Designing an antibody against a ribbon-helix-helix protein

The target is a ribbon-helix-helix domain-containing protein from an Alphaproteobacteria bacterium, possibly just one domain of it.

Target sequence: MSKLRNRVISIYERKTSMRLATEEWTAFDDICKREQLKRKKLLELIEDHKAPNFGLTCYVRLFTIAYMHKLAKTAGLCKCANNDNKDVYRTFHEIS

Starting antibody Fv: VH: EVQLQQSGAELVRPGASVKLSCKASGYLVSFIRIHWVKQTPVHGLEWIGAINLLVNIAVYNQKFKGKATLTADISSTTAYMELRSLTSEDSAVYFCISMTQLSGGDYWGQGTTLTVSS VL: DIVMTQSPSSLAVSAGEKVTLSCKSSQSLLDSEYKKYFLAWYQQKPGLSPTLLIYWASTRASGVPDRFTGSGSGTDFTLTITSVQAEDLAVYYCKQYLNGITFGGGTKLEIK

The site spans helices bearing Glu47, Asp48, His49, Tyr59 and Phe63, the Lys50 to Phe54 loop, and the Ile11 to Arg14 stretch. Binder residues carry H: or L: for the heavy or light chain, and target residues have no prefix. Numbering is sequential along each chain. Every structure and outcome here is computed, and none is measured.

Round 1. What does H:Phe31Val do in CDR-H1? Prediction: binding is much weaker than in the starting design. The phenylalanine lies against target Glu35, Leu42, Leu45, Phe63 and Tyr67, while the variant finds no reliable placement. Valine is probably too short to cover this largely hydrophobic patch.

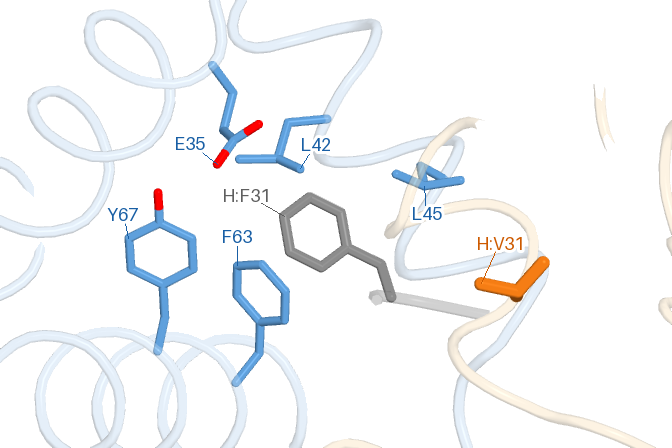
H:Phe31Val overlaid on the earlier pose near Leu42, Leu45 and Phe63, with the old side chain gray, the new one orange and target residues blue. Throughout, dashed lines are the polar contacts of just the one model drawn; the text goes by what most predictions agree on, which may be fewer bonds.

Round 2. How does H:Asn52Tyr fare in CDR-H2? Prediction: affinity is higher, and this becomes the running best. Asparagine hydrogen-bonds to Tyr59 and the His49 backbone, whereas tyrosine rests against Lys50, Ala51 and Pro52. A flat ring plausibly suits that loop, though the pose also shifts, bringing H:Leu28 onto Phe63 and H:Phe31 onto Ile46.

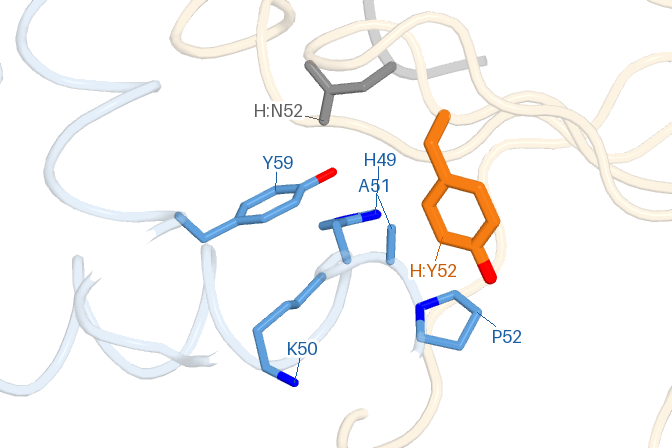
H:Asn52Tyr with His49, Lys50, Ala51, Pro52 and Tyr59.

Round 3. What follows from H:Leu28Phe in CDR-H1? Prediction: binding is weaker than in the running best. Leucine touches Glu35 and Phe63, and the ring adds Leu37, Leu42, Leu45 and Tyr67. Meanwhile H:Phe31 leaves Leu45, Ile46 and His49 for Ala66 and Tyr67, so the rings may compete for one patch.

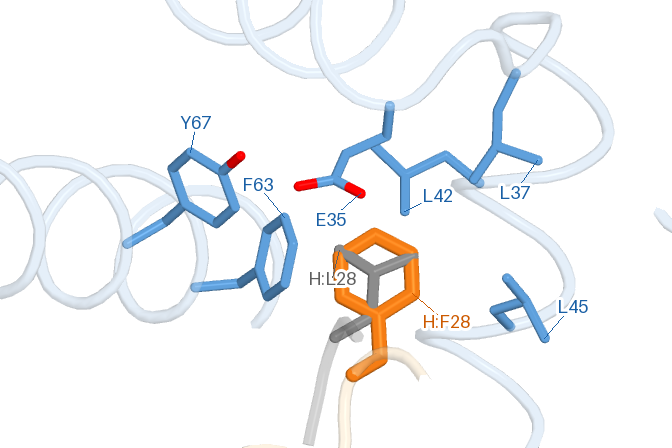
H:Leu28Phe with Glu35, Leu37, Leu42, Leu45, Phe63 and Tyr67.

Round 4. What about L:Tyr34Asn in CDR-L1? Prediction: affinity is about the same, and the running best stands. Tyrosine packs against Tyr12 and Arg14 and hydrogen-bonds to Arg14 and Glu47, while asparagine only grazes Glu13. Those tyrosine contacts apparently contribute little on balance.

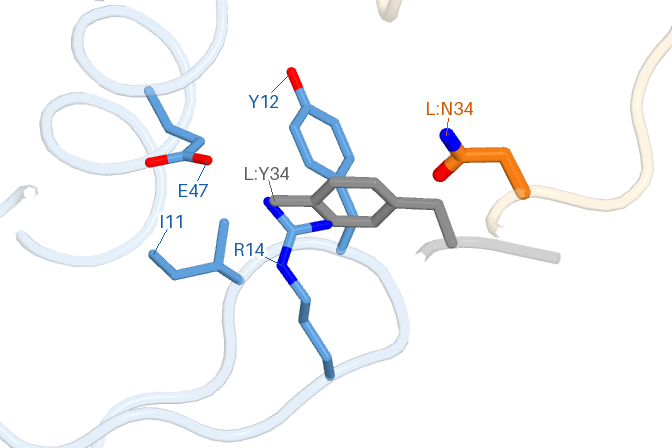
L:Tyr34Asn with Ile11, Tyr12, Arg14 and Glu47.

Round 5. Where does H:Tyr52Arg lead? Prediction: to much weaker binding. Tyrosine's fit against Lys50, Ala51 and Pro52 gives way to an uncertain pose. A flexible, positive side chain may be a poor match for the small nonpolar residues of this loop.

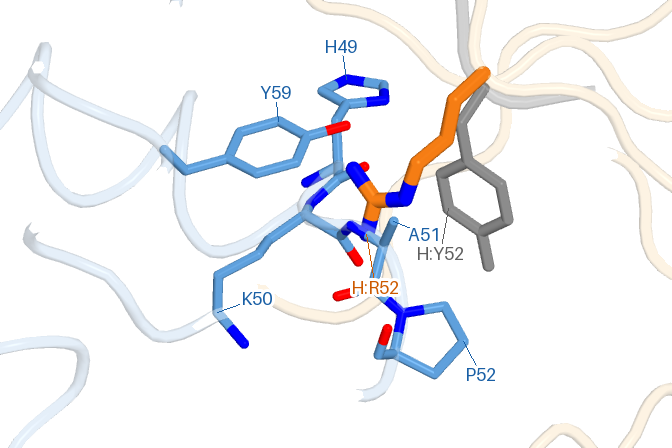
H:Tyr52Arg overlaid on the earlier pose beside Lys50, Ala51 and Pro52.

Round 6. What is the effect of H:Phe31Pro? Prediction: affinity is far lower. In the running best, the ring meets Leu42, Leu45, Ile46, His49 and Phe63, but the variant cannot be placed with confidence. Proline lacks that reach and may also distort the loop's backbone.

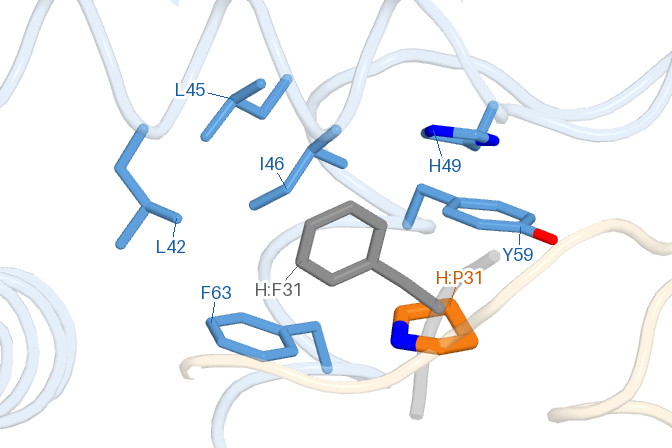
H:Phe31Pro overlaid on the earlier pose near Leu45, Ile46, His49 and Phe63.

Round 7. How does H:Ser103Tyr play out in CDR-H3? Prediction: binding is weaker. Serine touches Tyr12 and hydrogen-bonds to Asp48 through both backbone and side chain, whereas tyrosine merely brushes Lys41. A compact hydroxyl seems to serve the Asp48 carboxylate better than one on a long ring.

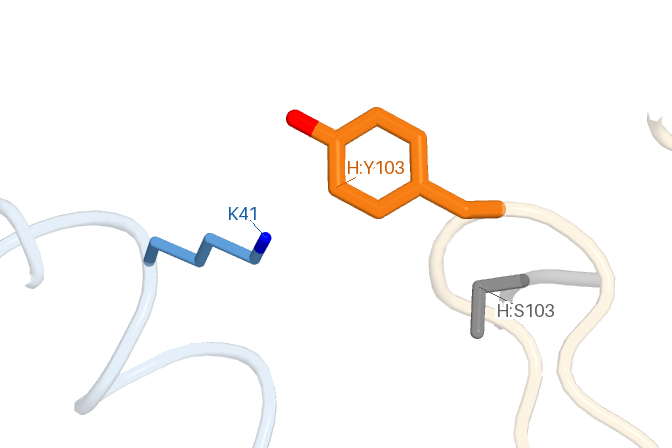
H:Ser103Tyr near Lys41, with the old binder overlaid on the new pose.

Round 8. What happens with H:Tyr52Glu? Prediction: affinity drops sharply. The packing along Lys50 to Pro52 is replaced by no dependable pose. Since negative charge fares as poorly as positive, repulsion from Lys50 cannot be the general explanation, and losing the ring is a likelier one.

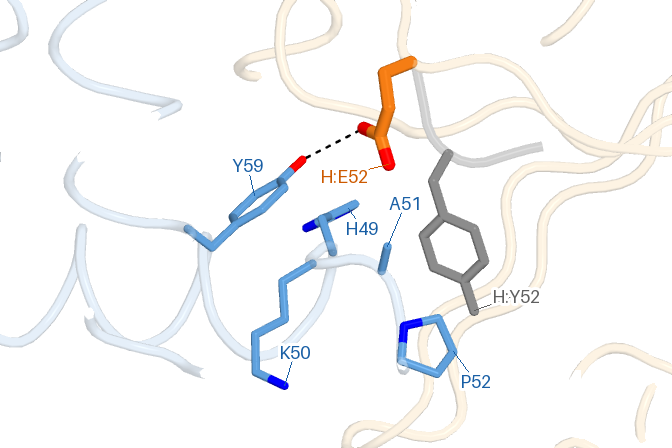
H:Tyr52Glu with His49, Lys50, Ala51, Pro52 and Tyr59.

Round 9. What does H:Phe31Ser bring? Prediction: much weaker binding. The pose moves, and serine holds no lasting contact where phenylalanine covers Leu42, Leu45, Ile46, His49 and Phe63. Together with valine and proline, this suggests the position needs a large hydrophobic side chain.

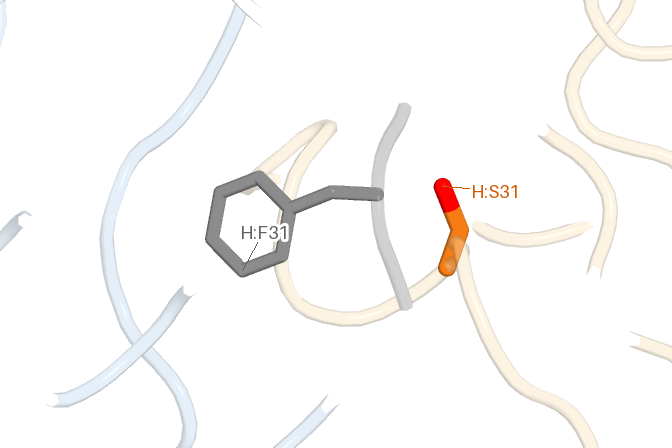
H:Phe31Ser, with the old binder overlaid on the new pose and no target residue close enough to draw.

Round 10. How does H:Tyr52Lys compare? Prediction: affinity is far lower. As with arginine and glutamate, no trustworthy pose emerges. Lysine's slender chain presumably cannot replace the broad face that tyrosine presents to Lys50, Ala51 and Pro52.

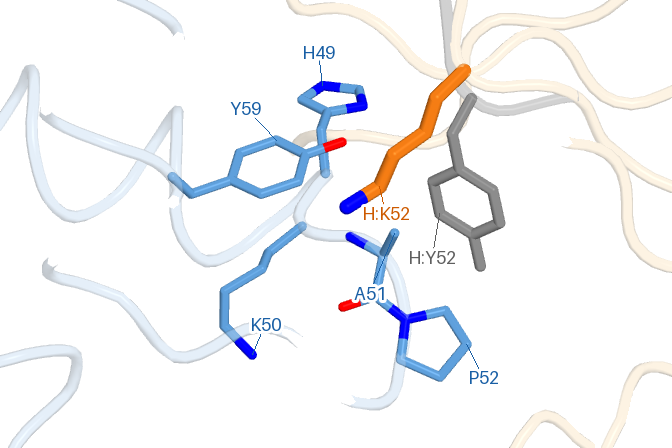
H:Tyr52Lys overlaid on the earlier pose beside Lys50, Ala51 and Pro52.

Round 11. What comes of H:Met99Tyr in CDR-H3? Prediction: binding is weaker. Both residues scarcely reach His49, so direct contacts do not explain the result. Among other rearrangements, H:Gln101 loses its backbone hydrogen bond to Asp48, suggesting that the ring disturbs its own loop.

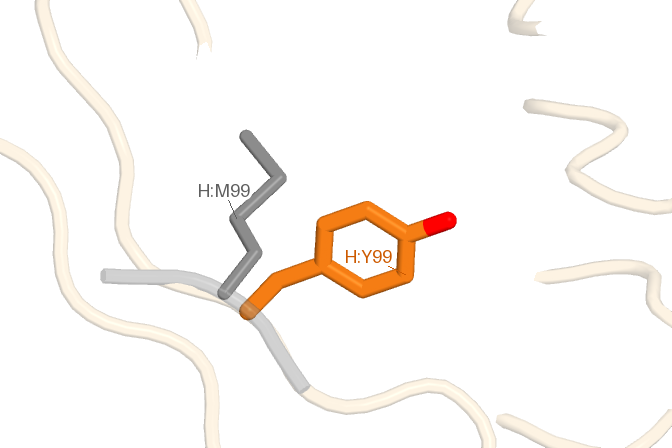
H:Met99Tyr, with no target residue close enough to draw.

Round 12. And H:Leu102Tyr, further along CDR-H3? Prediction: affinity is lower. Tyrosine keeps leucine's packing against Tyr12 and Asp48 and its backbone hydrogen bond to Asp48. It also reaches Glu47, and L:Lys36 gains a salt bridge with Glu13. These contacts leave the decline unexplained.

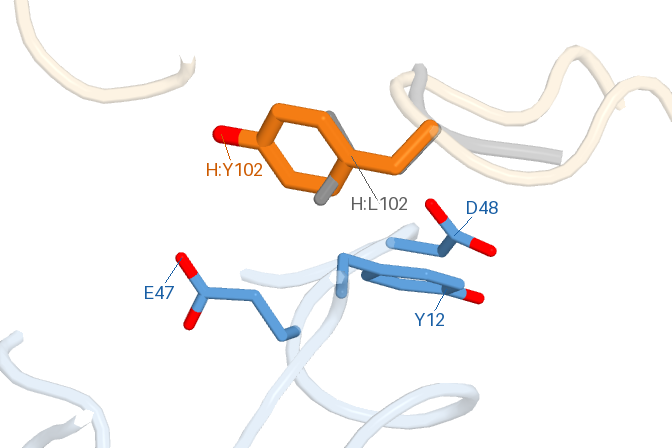
H:Leu102Tyr with Tyr12, Glu47 and Asp48.

Round 13. What does H:Leu54Tyr change in CDR-H2? Prediction: binding is much weaker. Leucine nestles among Tyr59, Leu62 and Phe63, while tyrosine keeps only Leu62 of these and reaches Ala66. H:Phe31 also slips off Leu45, Ile46 and His49. The longer, polar-tipped ring may not fit this hydrophobic niche.

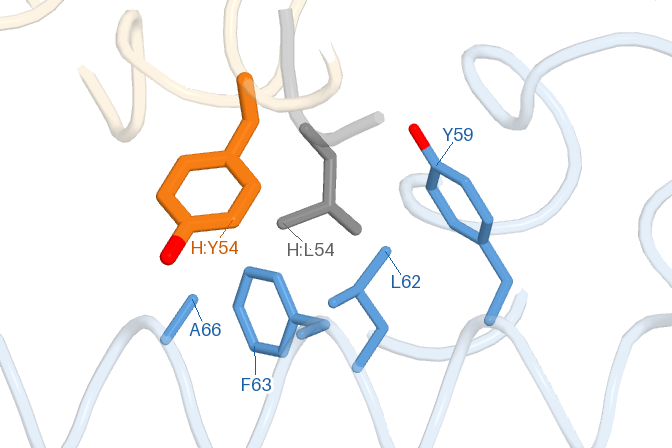
H:Leu54Tyr with Tyr59, Leu62, Phe63 and Ala66.

Round 14. What results from H:Tyr52Trp? Prediction: far lower affinity. Tryptophan retains the packing against Lys50, Ala51 and Pro52 and adds hydrogen bonds to the His49 and Lys50 backbone, so local contacts do not account for the loss. Its bulk may displace CDR-H1, where H:Leu28 and H:Phe31 both change partners. An aromatic ring alone is evidently not enough.

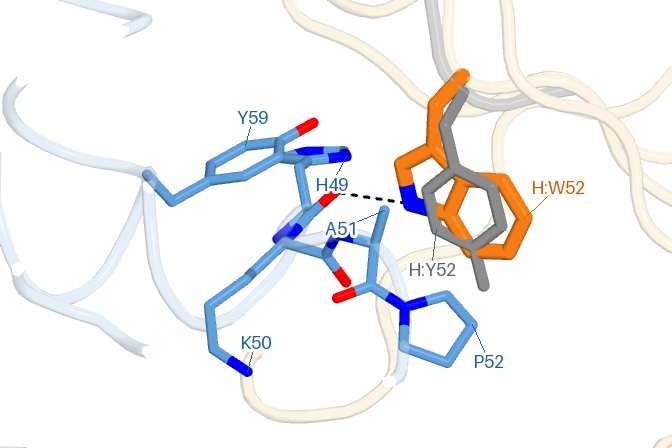
H:Tyr52Trp with His49, Lys50, Ala51, Pro52 and Tyr59.

Round 15. How does H:Arg33Ser fare in CDR-H1? Prediction: binding is stronger, and this substitution joins H:Asn52Tyr in the running best. Arginine hydrogen-bonds to the Asp48 backbone and, through its own backbone, to His49. Serine gives up the first bond, keeps the second and adds a side-chain bond to His49. H:Tyr52 now touches His49 too, so the smaller residue may allow a snugger fit around the histidine.

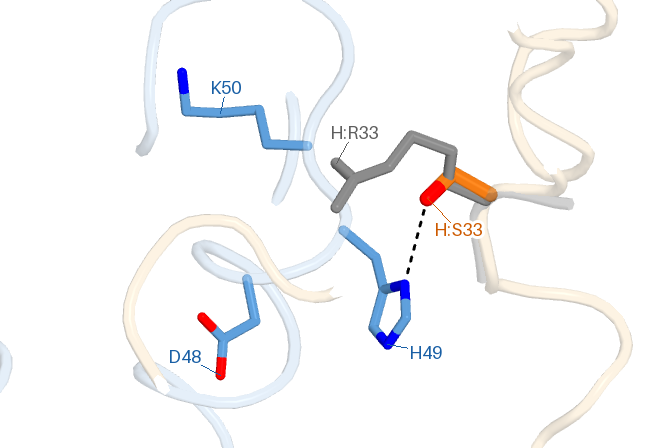
H:Arg33Ser with Asp48, His49 and Lys50.

Round 16. What does H:Tyr52Lys do alongside H:Ser33? Prediction: affinity is far below that of the running best. Where tyrosine covers His49 through Pro52, lysine hydrogen-bonds to the His49 backbone and touches Ala51, Phe54 and Tyr59. H:Ser33 loses its bond to the His49 side chain, and H:Leu54 leaves Tyr59 and Leu62. Lysine seems to unsettle its neighbours as well as forfeiting the ring's packing.

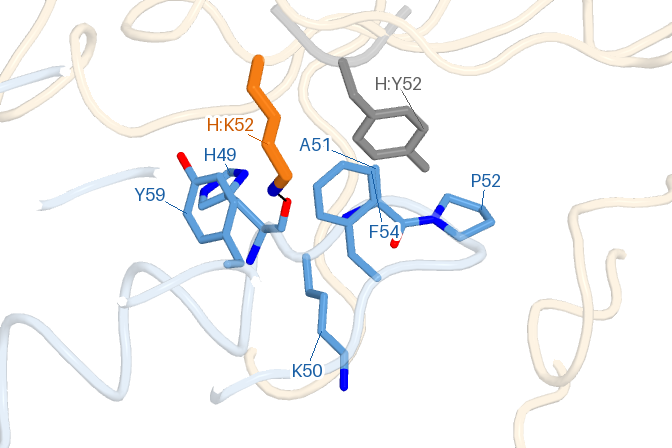
H:Tyr52Lys with His49, Lys50, Ala51, Pro52, Phe54 and Tyr59.

The best design overall carries H:Asn52Tyr and H:Arg33Ser. Its predicted binding is much stronger than at the start, with moderate confidence in the modelled interface.

Final sequence: VH: EVQLQQSGAELVRPGASVKLSCKASGYLVSFISIHWVKQTPVHGLEWIGAIYLLVNIAVYNQKFKGKATLTADISSTTAYMELRSLTSEDSAVYFCISMTQLSGGDYWGQGTTLTVSS VL: DIVMTQSPSSLAVSAGEKVTLSCKSSQSLLDSEYKKYFLAWYQQKPGLSPTLLIYWASTRASGVPDRFTGSGSGTDFTLTITSVQAEDLAVYYCKQYLNGITFGGGTKLEIK

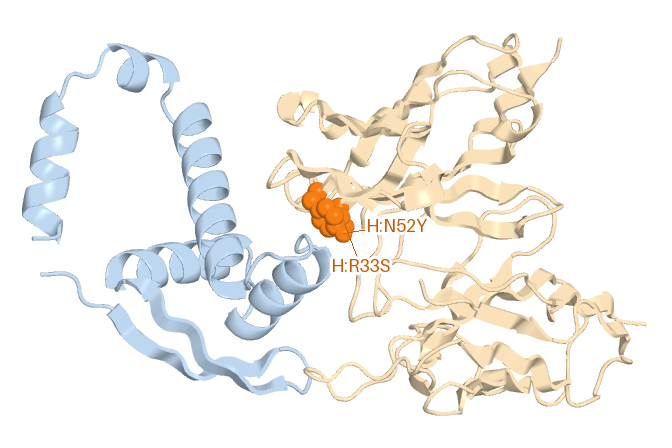
The whole final complex, with the target pale blue, the binder pale orange and the changed side chains as orange spheres.

What does this target want from a binder? The predictions favor a heavy chain that surrounds His49 and covers the neighbouring hydrophobic surface. That means a large hydrophobic ring at H:31, finally resting on Phe63, Ala66 and Tyr67; tyrosine at H:52 along His49 to Pro52; and leucine at H:54 among Tyr59, Leu62 and Phe63. Small hydrogen-bonding serines suit H:33, facing His49, and H:103, facing Asp48, while L:34 appears more tolerant.

The predictions disfavor small residues at H:31, charged residues or tryptophan at H:52, and the aromatic substitutions tried at H:28, H:54, H:99, H:102 and H:103. Here, extra contacts from a bigger side chain are no guarantee of higher predicted affinity.